# Substitutions in a nanobody against a RelE/StbE family toxin

The target is a bacterial type II toxin-antitoxin system mRNA interferase toxin of the RelE/StbE family.

Target sequence: MGYTEYGIVGPVMWEIYEHRRASKSLDRLPLELLKRYEKWKDIVRISGPAGLRLIKGFHDERLQGESDGHRSSRLNAQYRVIYKVQEQRVLVVIMDVTAHDYRRQ

Starting nanobody, numbered sequentially rather than by an antibody scheme: DVQLVESGGGLVQPGGSLRLSCAASGFTSSFYAMGWFRQAPGKEREFIGAILWEGGSTYYEVSEKGRFTISRDNSKNTLYLQMNSLRPEDTAVYYCAALRDVGDLLFQIYWGQGTLVTVSS

Backbone model:
């Protein structure tokens, strides 16, 4: 059955939760980036976070050091989605959408 | 209806080499990419690397570059993982995954059952 859903036709749908900081950042993005972000979310919903790693253009990577299981995917040369995976809950928590490292709050 | 079957796992001494295979069947013409992941007991699943189904370009998690090589046999729809200079920390179940393009930039992921690699110290 379900998850067993490997090999069973029918998607395992992942949920997405946007942290308040990410929602705030998204309000300030140009439309082109918002469209890329929506597609990024669709991929997570359908193929899970592992799908992001199988798509070369996202450059999906684990963040090092202080980040406790955080990951980064690039939407373009400047902007990244910072997120966590809660596998037991089939959930991705989006922590921020931000320009590369030197961006100020 | 997509099936991925890994093989080639086993016990190997530190410093040794091993080649894993993943035989793919079903809808392979709509595959976007295939890749390898691994999971050690008590740890989260780790990405190793992947190959684009068309064109065959490869890419790897930065920490694995140099020891592991991904390749594909075009005639057999088979993905390979060549692992060299193996270390005890490479002990894990290794999984093959395929990403199938189902239209409109929507992708479905499929997983094999895994093959165990044990690097004994």
């Amino acid at each position: 059955m379900g998850y067993t859903e490997y090999g069973i036709v029918g998607p395992v749908m992942w949920e997405i939760y946007e942290h308040r900081r990410a929602s705030k950042s998204l309000d300030r993005l140009p439309l082109e980036l918002l469209k890329r972000y929506e597609k990024w979310k669709d991929i997570v919903r359908i193929s899970g976070p592992a799908g992001l790693r199988l798509i070369k253009g996202f450059h999906d990577e684990r963040l090092q050091g202080e980040s406790d299981g955080h990951r980064s995917s690039r939407l373009n040369a400047q902007y990244r989605v910072i997120y966590k995976v809660q596998e037991q809950r089939v959930l991705v928590v989006i922590m921020d959408v931000t320009a590369h490292d030197y961006r100020r709050q | 209806d997509v099936q991925l079957v890994e093989s080639g796992g086993g016990l190997v001494q530190p410093g040794g080499s091993l080649r894993l295979s993943c035989a793919a069947s079903g809808f392979t013409s709509s595959f976007y990419a295939m890749g390898w992941f691994r999971q050690a007991p008590g740890k989260e699943r780790e990405f190793i690397g992947a190959i684009l189904w068309e064109g065959g370009s490869t890419y790897y998690e930065v920490s694995e570059k140099g020891r592991f090589t991904i390749s594909r046999d075009n005639s057999k729809n088979t993905l390979y993982l060549q692992m060299n200079s193996l270390r005890p920390e490479d002990t894990a179940v290794y999984y093959c995954a395929a990403l199938r393009d189902v239209g409109d930039l929507l992708f479905q992921i499929y997983w094999g059952q895994g093959t165990l690699v044990t690097v004994s110290s």

All structures and binding effects here are computed predictions, not measurements.

## Design 1: Y to P at position 32, Q to Y at position 108

With the starting sequence as the baseline, these substitutions lower predicted affinity. In CDR1, Y32 rests against target I55, whereas proline makes no lasting contact. In CDR3, Q108 only grazes target I46 and S47, while tyrosine settles against I46. Binder Y59 also gains a hydrogen bond to the backbone of target R53. Either substitution could be responsible for the decline, and the start remains the parent sequence.

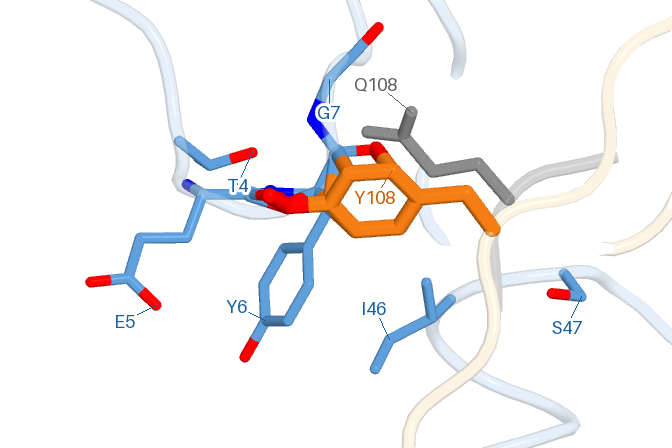
Q to Y at position 108, with the old side chain in gray, the new one in orange, and target residues, including Y6, I46 and S47, in blue. Dashes in these pictures mark polar contacts in a single prediction; some don't hold up in repeat predictions, and the text doesn't count them.

## Design 2: G to D at position 55

With this substitution, the nanobody is predicted to bind more tightly. Neither glycine nor aspartate at this CDR2 position keeps a contact with the target, so the contacts don't explain the gain. This design becomes the parent sequence.

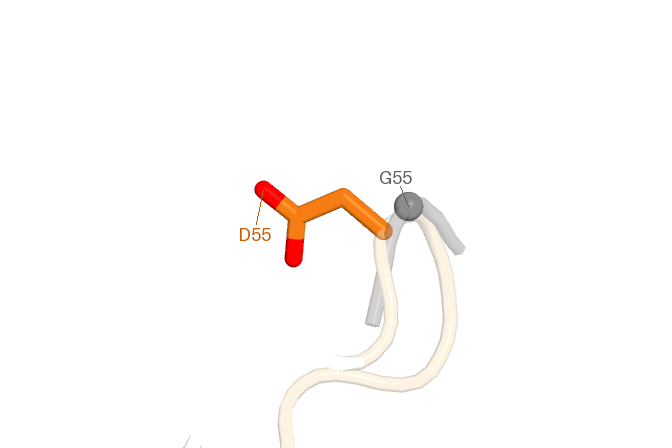
G to D at position 55, with no target residue near enough to draw.

## Design 3: G to A at position 35, F to R at position 107

Consider these two together: relative to the parent sequence, predicted affinity is sharply lowered. In the parent, G35 in CDR1 brushes target L54, while F107 in CDR3 lies against target I43 and I55 and hydrogen bonds through its backbone to target S47. The variant cannot be placed reliably on the target. Crowding at 35 and a charge on a hydrophobic patch at 107 are both plausible causes. Neither substitution is kept.

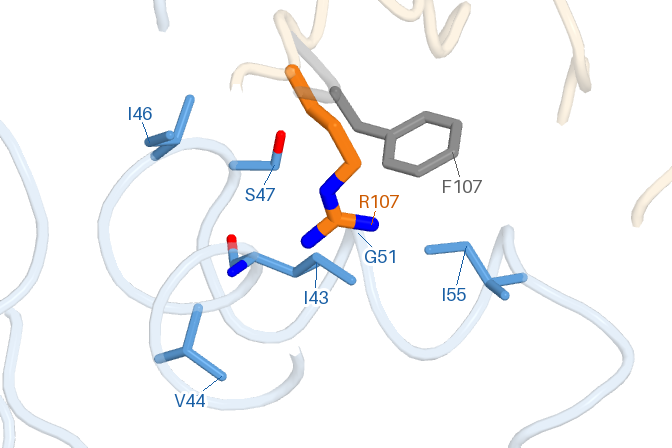
F to R at position 107, overlaid on the parent's pose near target I43, S47 and I55.

## Design 4: L to D at position 52, L to G at position 105

The modelled complex with this pair is likely tighter than with the parent sequence. Position 52 in CDR2 only skims target K56, before and after. In CDR3, L105 leans on target K39, whereas glycine just grazes K39 and I43. Elsewhere, binder S57 gains a hydrogen bond to target K56, and binder Y59 gains packing against target L54. Aspartate may suit the nearby lysine better than leucine does, but its effect isn't isolated. Both substitutions carry forward.

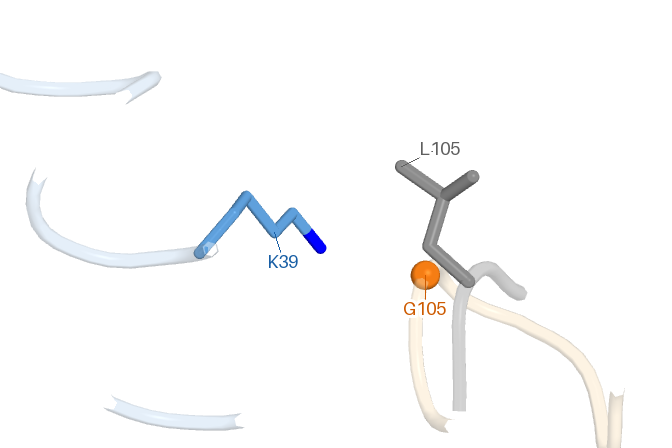
L to G at position 105, beside target K39.

## Design 5: Y to W at position 59, V to L at position 102

Against the parent sequence, these substitutions raise predicted affinity. Both aromatic residues at 59, in CDR2, lie against target L54 and K56, but the hydrogen bond moves from the backbone of target L54 to that of R53. Position 102 in CDR3 has no stable contact either way. The broader tryptophan ring is therefore the likelier contributor, though that is an inference. Both join the parent sequence.

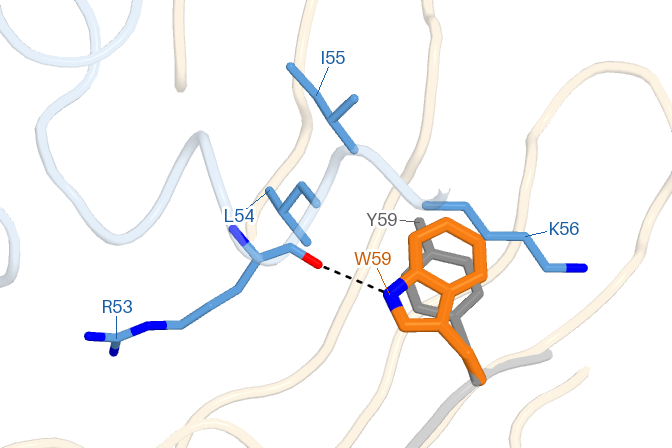
Y to W at position 59, with target R53, L54, I55 and K56.

## Design 6: Y to R at position 32, D to S at position 104

Once these substitutions are made, the nanobody is expected to bind about as before. Arginine trades the packing of Y32 on target I55 for glancing contact with L54 and I55. Position 104 in CDR3 forms no lasting contact with either residue. The ring at 32 seems dispensable here, and the parent sequence stays unchanged.

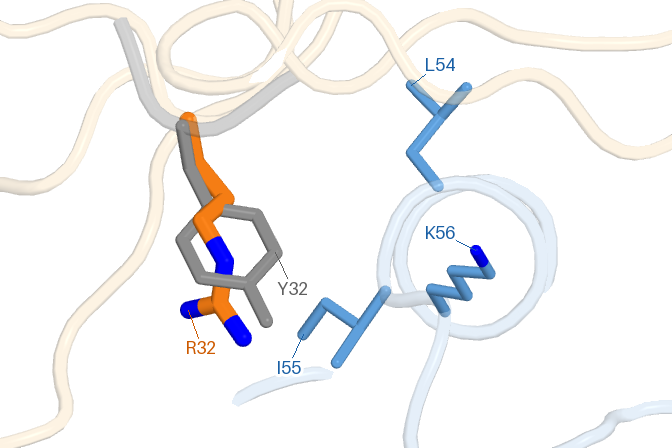
Y to R at position 32, near target L54, I55 and K56.

## Design 7: A to V at position 98

Take this CDR3 substitution alone: predicted affinity is neither appreciably raised nor lowered. Alanine and valine both make only marginal contact with target L54, so the extra bulk apparently adds no useful packing. The parent sequence keeps A98.

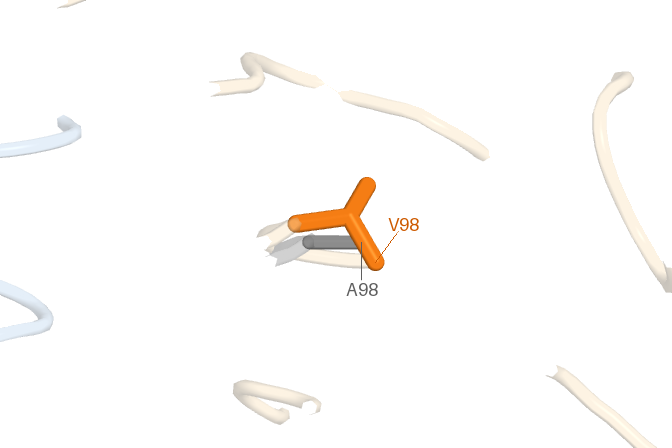
A to V at position 98, with no target residue close enough to show.

## Design 8: W to Y at position 59, F to E at position 107

The modelled complex bearing these substitutions is likely far looser than the parent's. Tyrosine still lies against target L54 and K56, and its hydrogen bond returns to the L54 backbone. E107 keeps its backbone hydrogen bond to target S47 and forms a salt bridge with target K39, which also bonds to the backbone of binder G105. However, the packing on target I43 and I55 disappears.

The new polar contacts seem a poor trade for burying a phenyl ring, although the reversal at 59 may share the blame. Both substitutions are dropped.

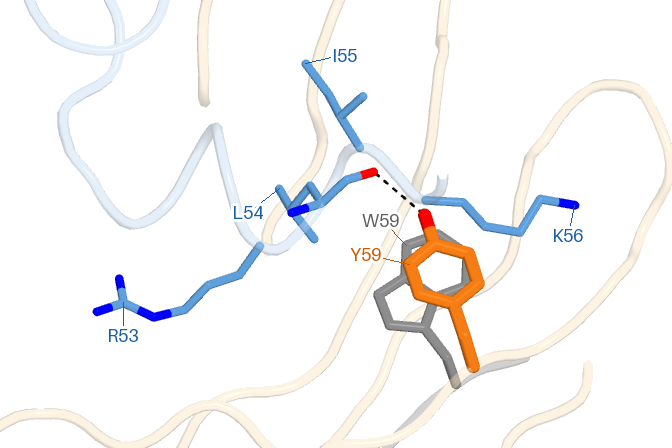
W to Y at position 59, alongside target R53, L54, I55 and K56.

## Design 9: I to Y at position 109

With the parent sequence as the baseline, this substitution greatly lowers predicted affinity. I109 in CDR3 nestles against target S47, A50 and L54. Tyrosine contacts target S47, G51 and L54 and hydrogen bonds to the G51 backbone, but the pose shifts, and binder positions 107 and 109 both lose their backbone hydrogen bonds to S47. The ring is probably too large to fit with the loop in place. I109 stays.

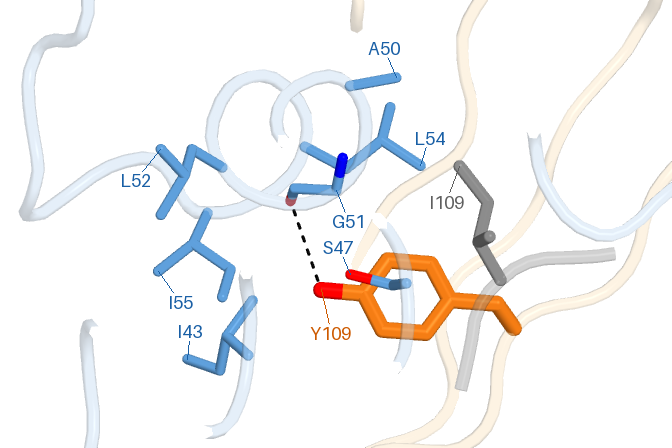
I to Y at position 109, among target residues including S47, A50, G51 and L54.

## Design 10: Y to P at position 32, S to T at position 57

With this pair in place, the nanobody is predicted to bind much as the parent does. Proline again gives up contact with target I55. In CDR2, threonine rests against target K56 instead of hydrogen bonding to it, while binder D52 and D55 gain salt bridges to that lysine. Either the lost contacts matter little or the gains offset them. The parent sequence is retained.

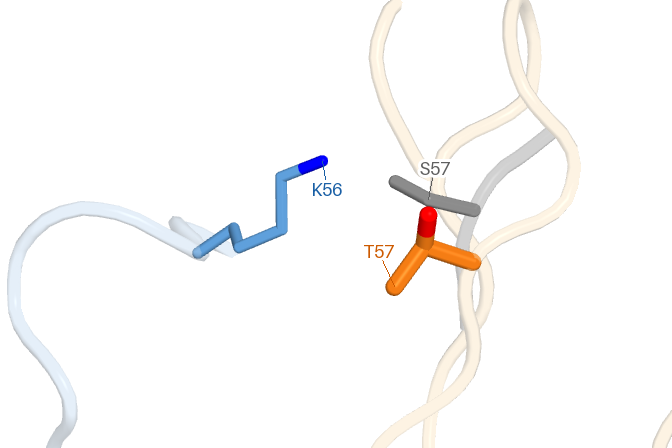
S to T at position 57, next to target K56.

## Design 11: G to M at position 35

Consider methionine at this CDR1 position: relative to the parent sequence, predicted affinity is much lower. Glycine lightly touches target L54, and the variant has no reliable bound arrangement from which to read contacts. Together with design 3, this suggests little room for a side chain here. G35 is kept.

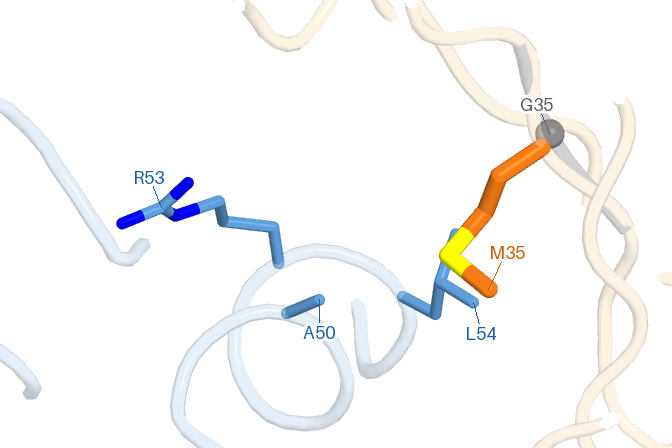
G to M at position 35, overlaid on the parent's pose with target A50, R53 and L54.

## Design 12: S to P at position 57

The modelled complex carrying proline is likely about as tight as the parent's. The hydrogen bond to target K56 gives way to a faint contact, and binder E44 no longer sits near the like charge of target E87. As in design 10, the serine hydrogen bond looks nonessential, though reduced repulsion could mask a cost. Proline is not carried forward.

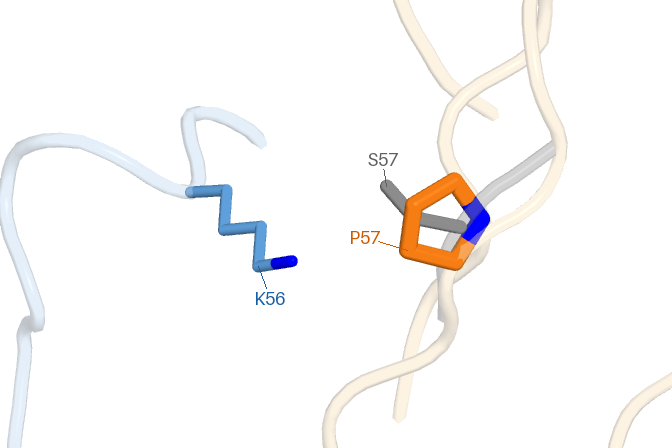
S to P at position 57, beside target K56.

## Design 13: L to T at position 99

Compared with the parent sequence, this substitution lowers predicted affinity steeply. L99 in CDR3 spans target L54 and I55, whereas threonine reaches only L54. Binder I109 also loses its backbone hydrogen bond to target S47, and a new salt bridge from binder D55 to target K56 doesn't compensate. A shorter, more polar side chain probably covers this hydrophobic pair poorly. L99 remains.

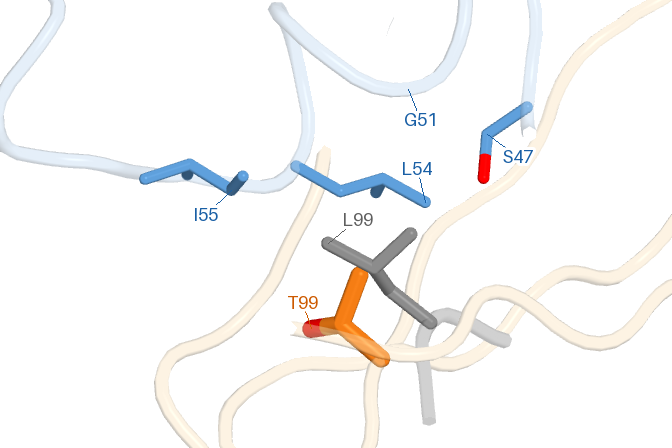
L to T at position 99, with target S47, G51, L54 and I55.

## Design 14: A to G at position 33, I to M at position 109

Once both are introduced, the nanobody is predicted to bind more loosely. A33 in CDR1 sits against target L54, which glycine scarcely reaches. Methionine keeps isoleucine's packing partners and adds target G51, but the backbone hydrogen bonds from binder 107 and 109 to target S47 vanish, and F107 leaves target I55.

Binder Y32 gains a hydrogen bond to target K39, D55 a salt bridge to target K56, and L99 packing on target G51. These apparently fail to offset the losses, which could stem from either substitution. Neither is kept.

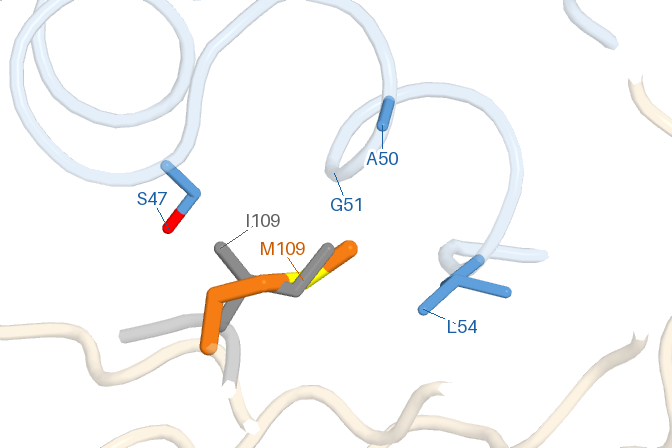
I to M at position 109, facing target S47, A50, G51 and L54.

## Design 15: F to S at position 107, I to L at position 109

Take these CDR3 substitutions together: predicted affinity is lowered relative to the parent sequence. Leucine reproduces isoleucine's contacts, and both backbone hydrogen bonds to target S47 survive. Serine, however, loses the packing on target I43 and I55, while binder Y32 and F37 lose theirs on target I55 and L54, respectively. The missing phenyl ring is the likelier cause, though it isn't tested alone. The parent sequence stands.

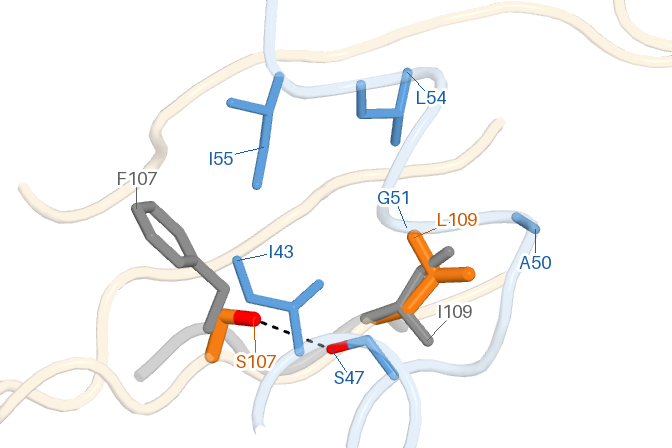
I to L at position 109 and F to S at position 107, near target I43, S47, A50, L54 and I55.

## Design 16: L to V at position 99, G to S at position 105

The modelled complex with this pair is likely much looser than with the parent sequence. Valine still contacts target L54 and I55, and serine grazes target R36 and K39 rather than K39 and I43. The pose shifts, however, breaking both backbone hydrogen bonds to target S47 and the salt bridge between binder E61 and target R71. Binder Y32 gains a hydrogen bond to the backbone of target K56. The shorter valine may reach its partners only by moving the binder, but serine could also contribute. Neither carries forward.

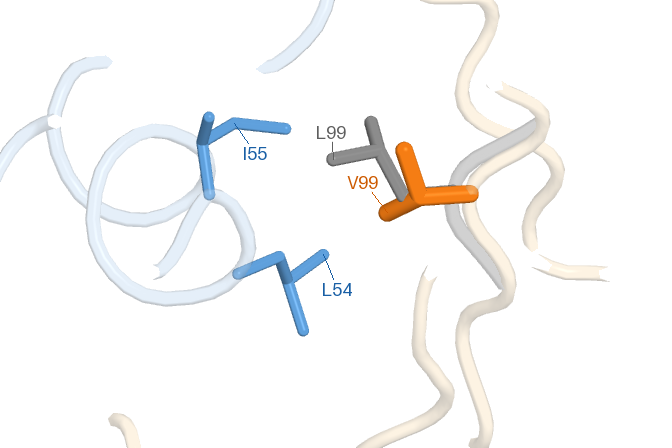
L to V at position 99, with the parent binder overlaid on the new pose beside target L54 and I55.

## What the predictions favor

Design 5 ranks best overall, with far better predicted binding than the start. It carries D52, D55, W59, L102 and G105.

Its sequence: DVQLVESGGGLVQPGGSLRLSCAASGFTSSFYAMGWFRQAPGKEREFIGAIDWEDGSTWYEVSEKGRFTISRDNSKNTLYLQMNSLRPEDTAVYYCAALRDLGDGLFQIYWGQGTLVTVSS

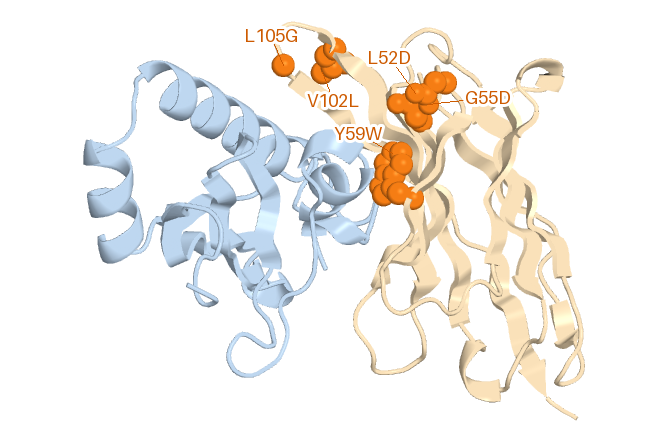
The whole final complex, with the target in pale blue, the binder in pale orange and side chains that differ from the start as orange spheres.

The predictions favor closely fitted hydrophobic side chains over target I43, A50, L54 and I55. In the binder's CDR3, that means leucine at 99, phenylalanine at 107 and a compact aliphatic residue such as isoleucine at 109, with the backbones of 107 and 109 hydrogen bonded to target S47. Binder A33, L106 and the framework aromatics F37, F47 and W111 extend the packing, though none is varied alone.

In CDR2, the favored combination has tryptophan at 59 against target L54 and K56, plus aspartates at 52 and 55. Binder positions 32, 57, 98 and 104 look more tolerant, at least in the combinations tried.

The predictions argue against adding a side chain at binder position 35, shortening 99, putting a charged or small polar residue at 107, or placing a bulky ring at 109. Every design that loses a backbone hydrogen bond to target S47 has weaker predicted binding, even when it gains polar contacts elsewhere.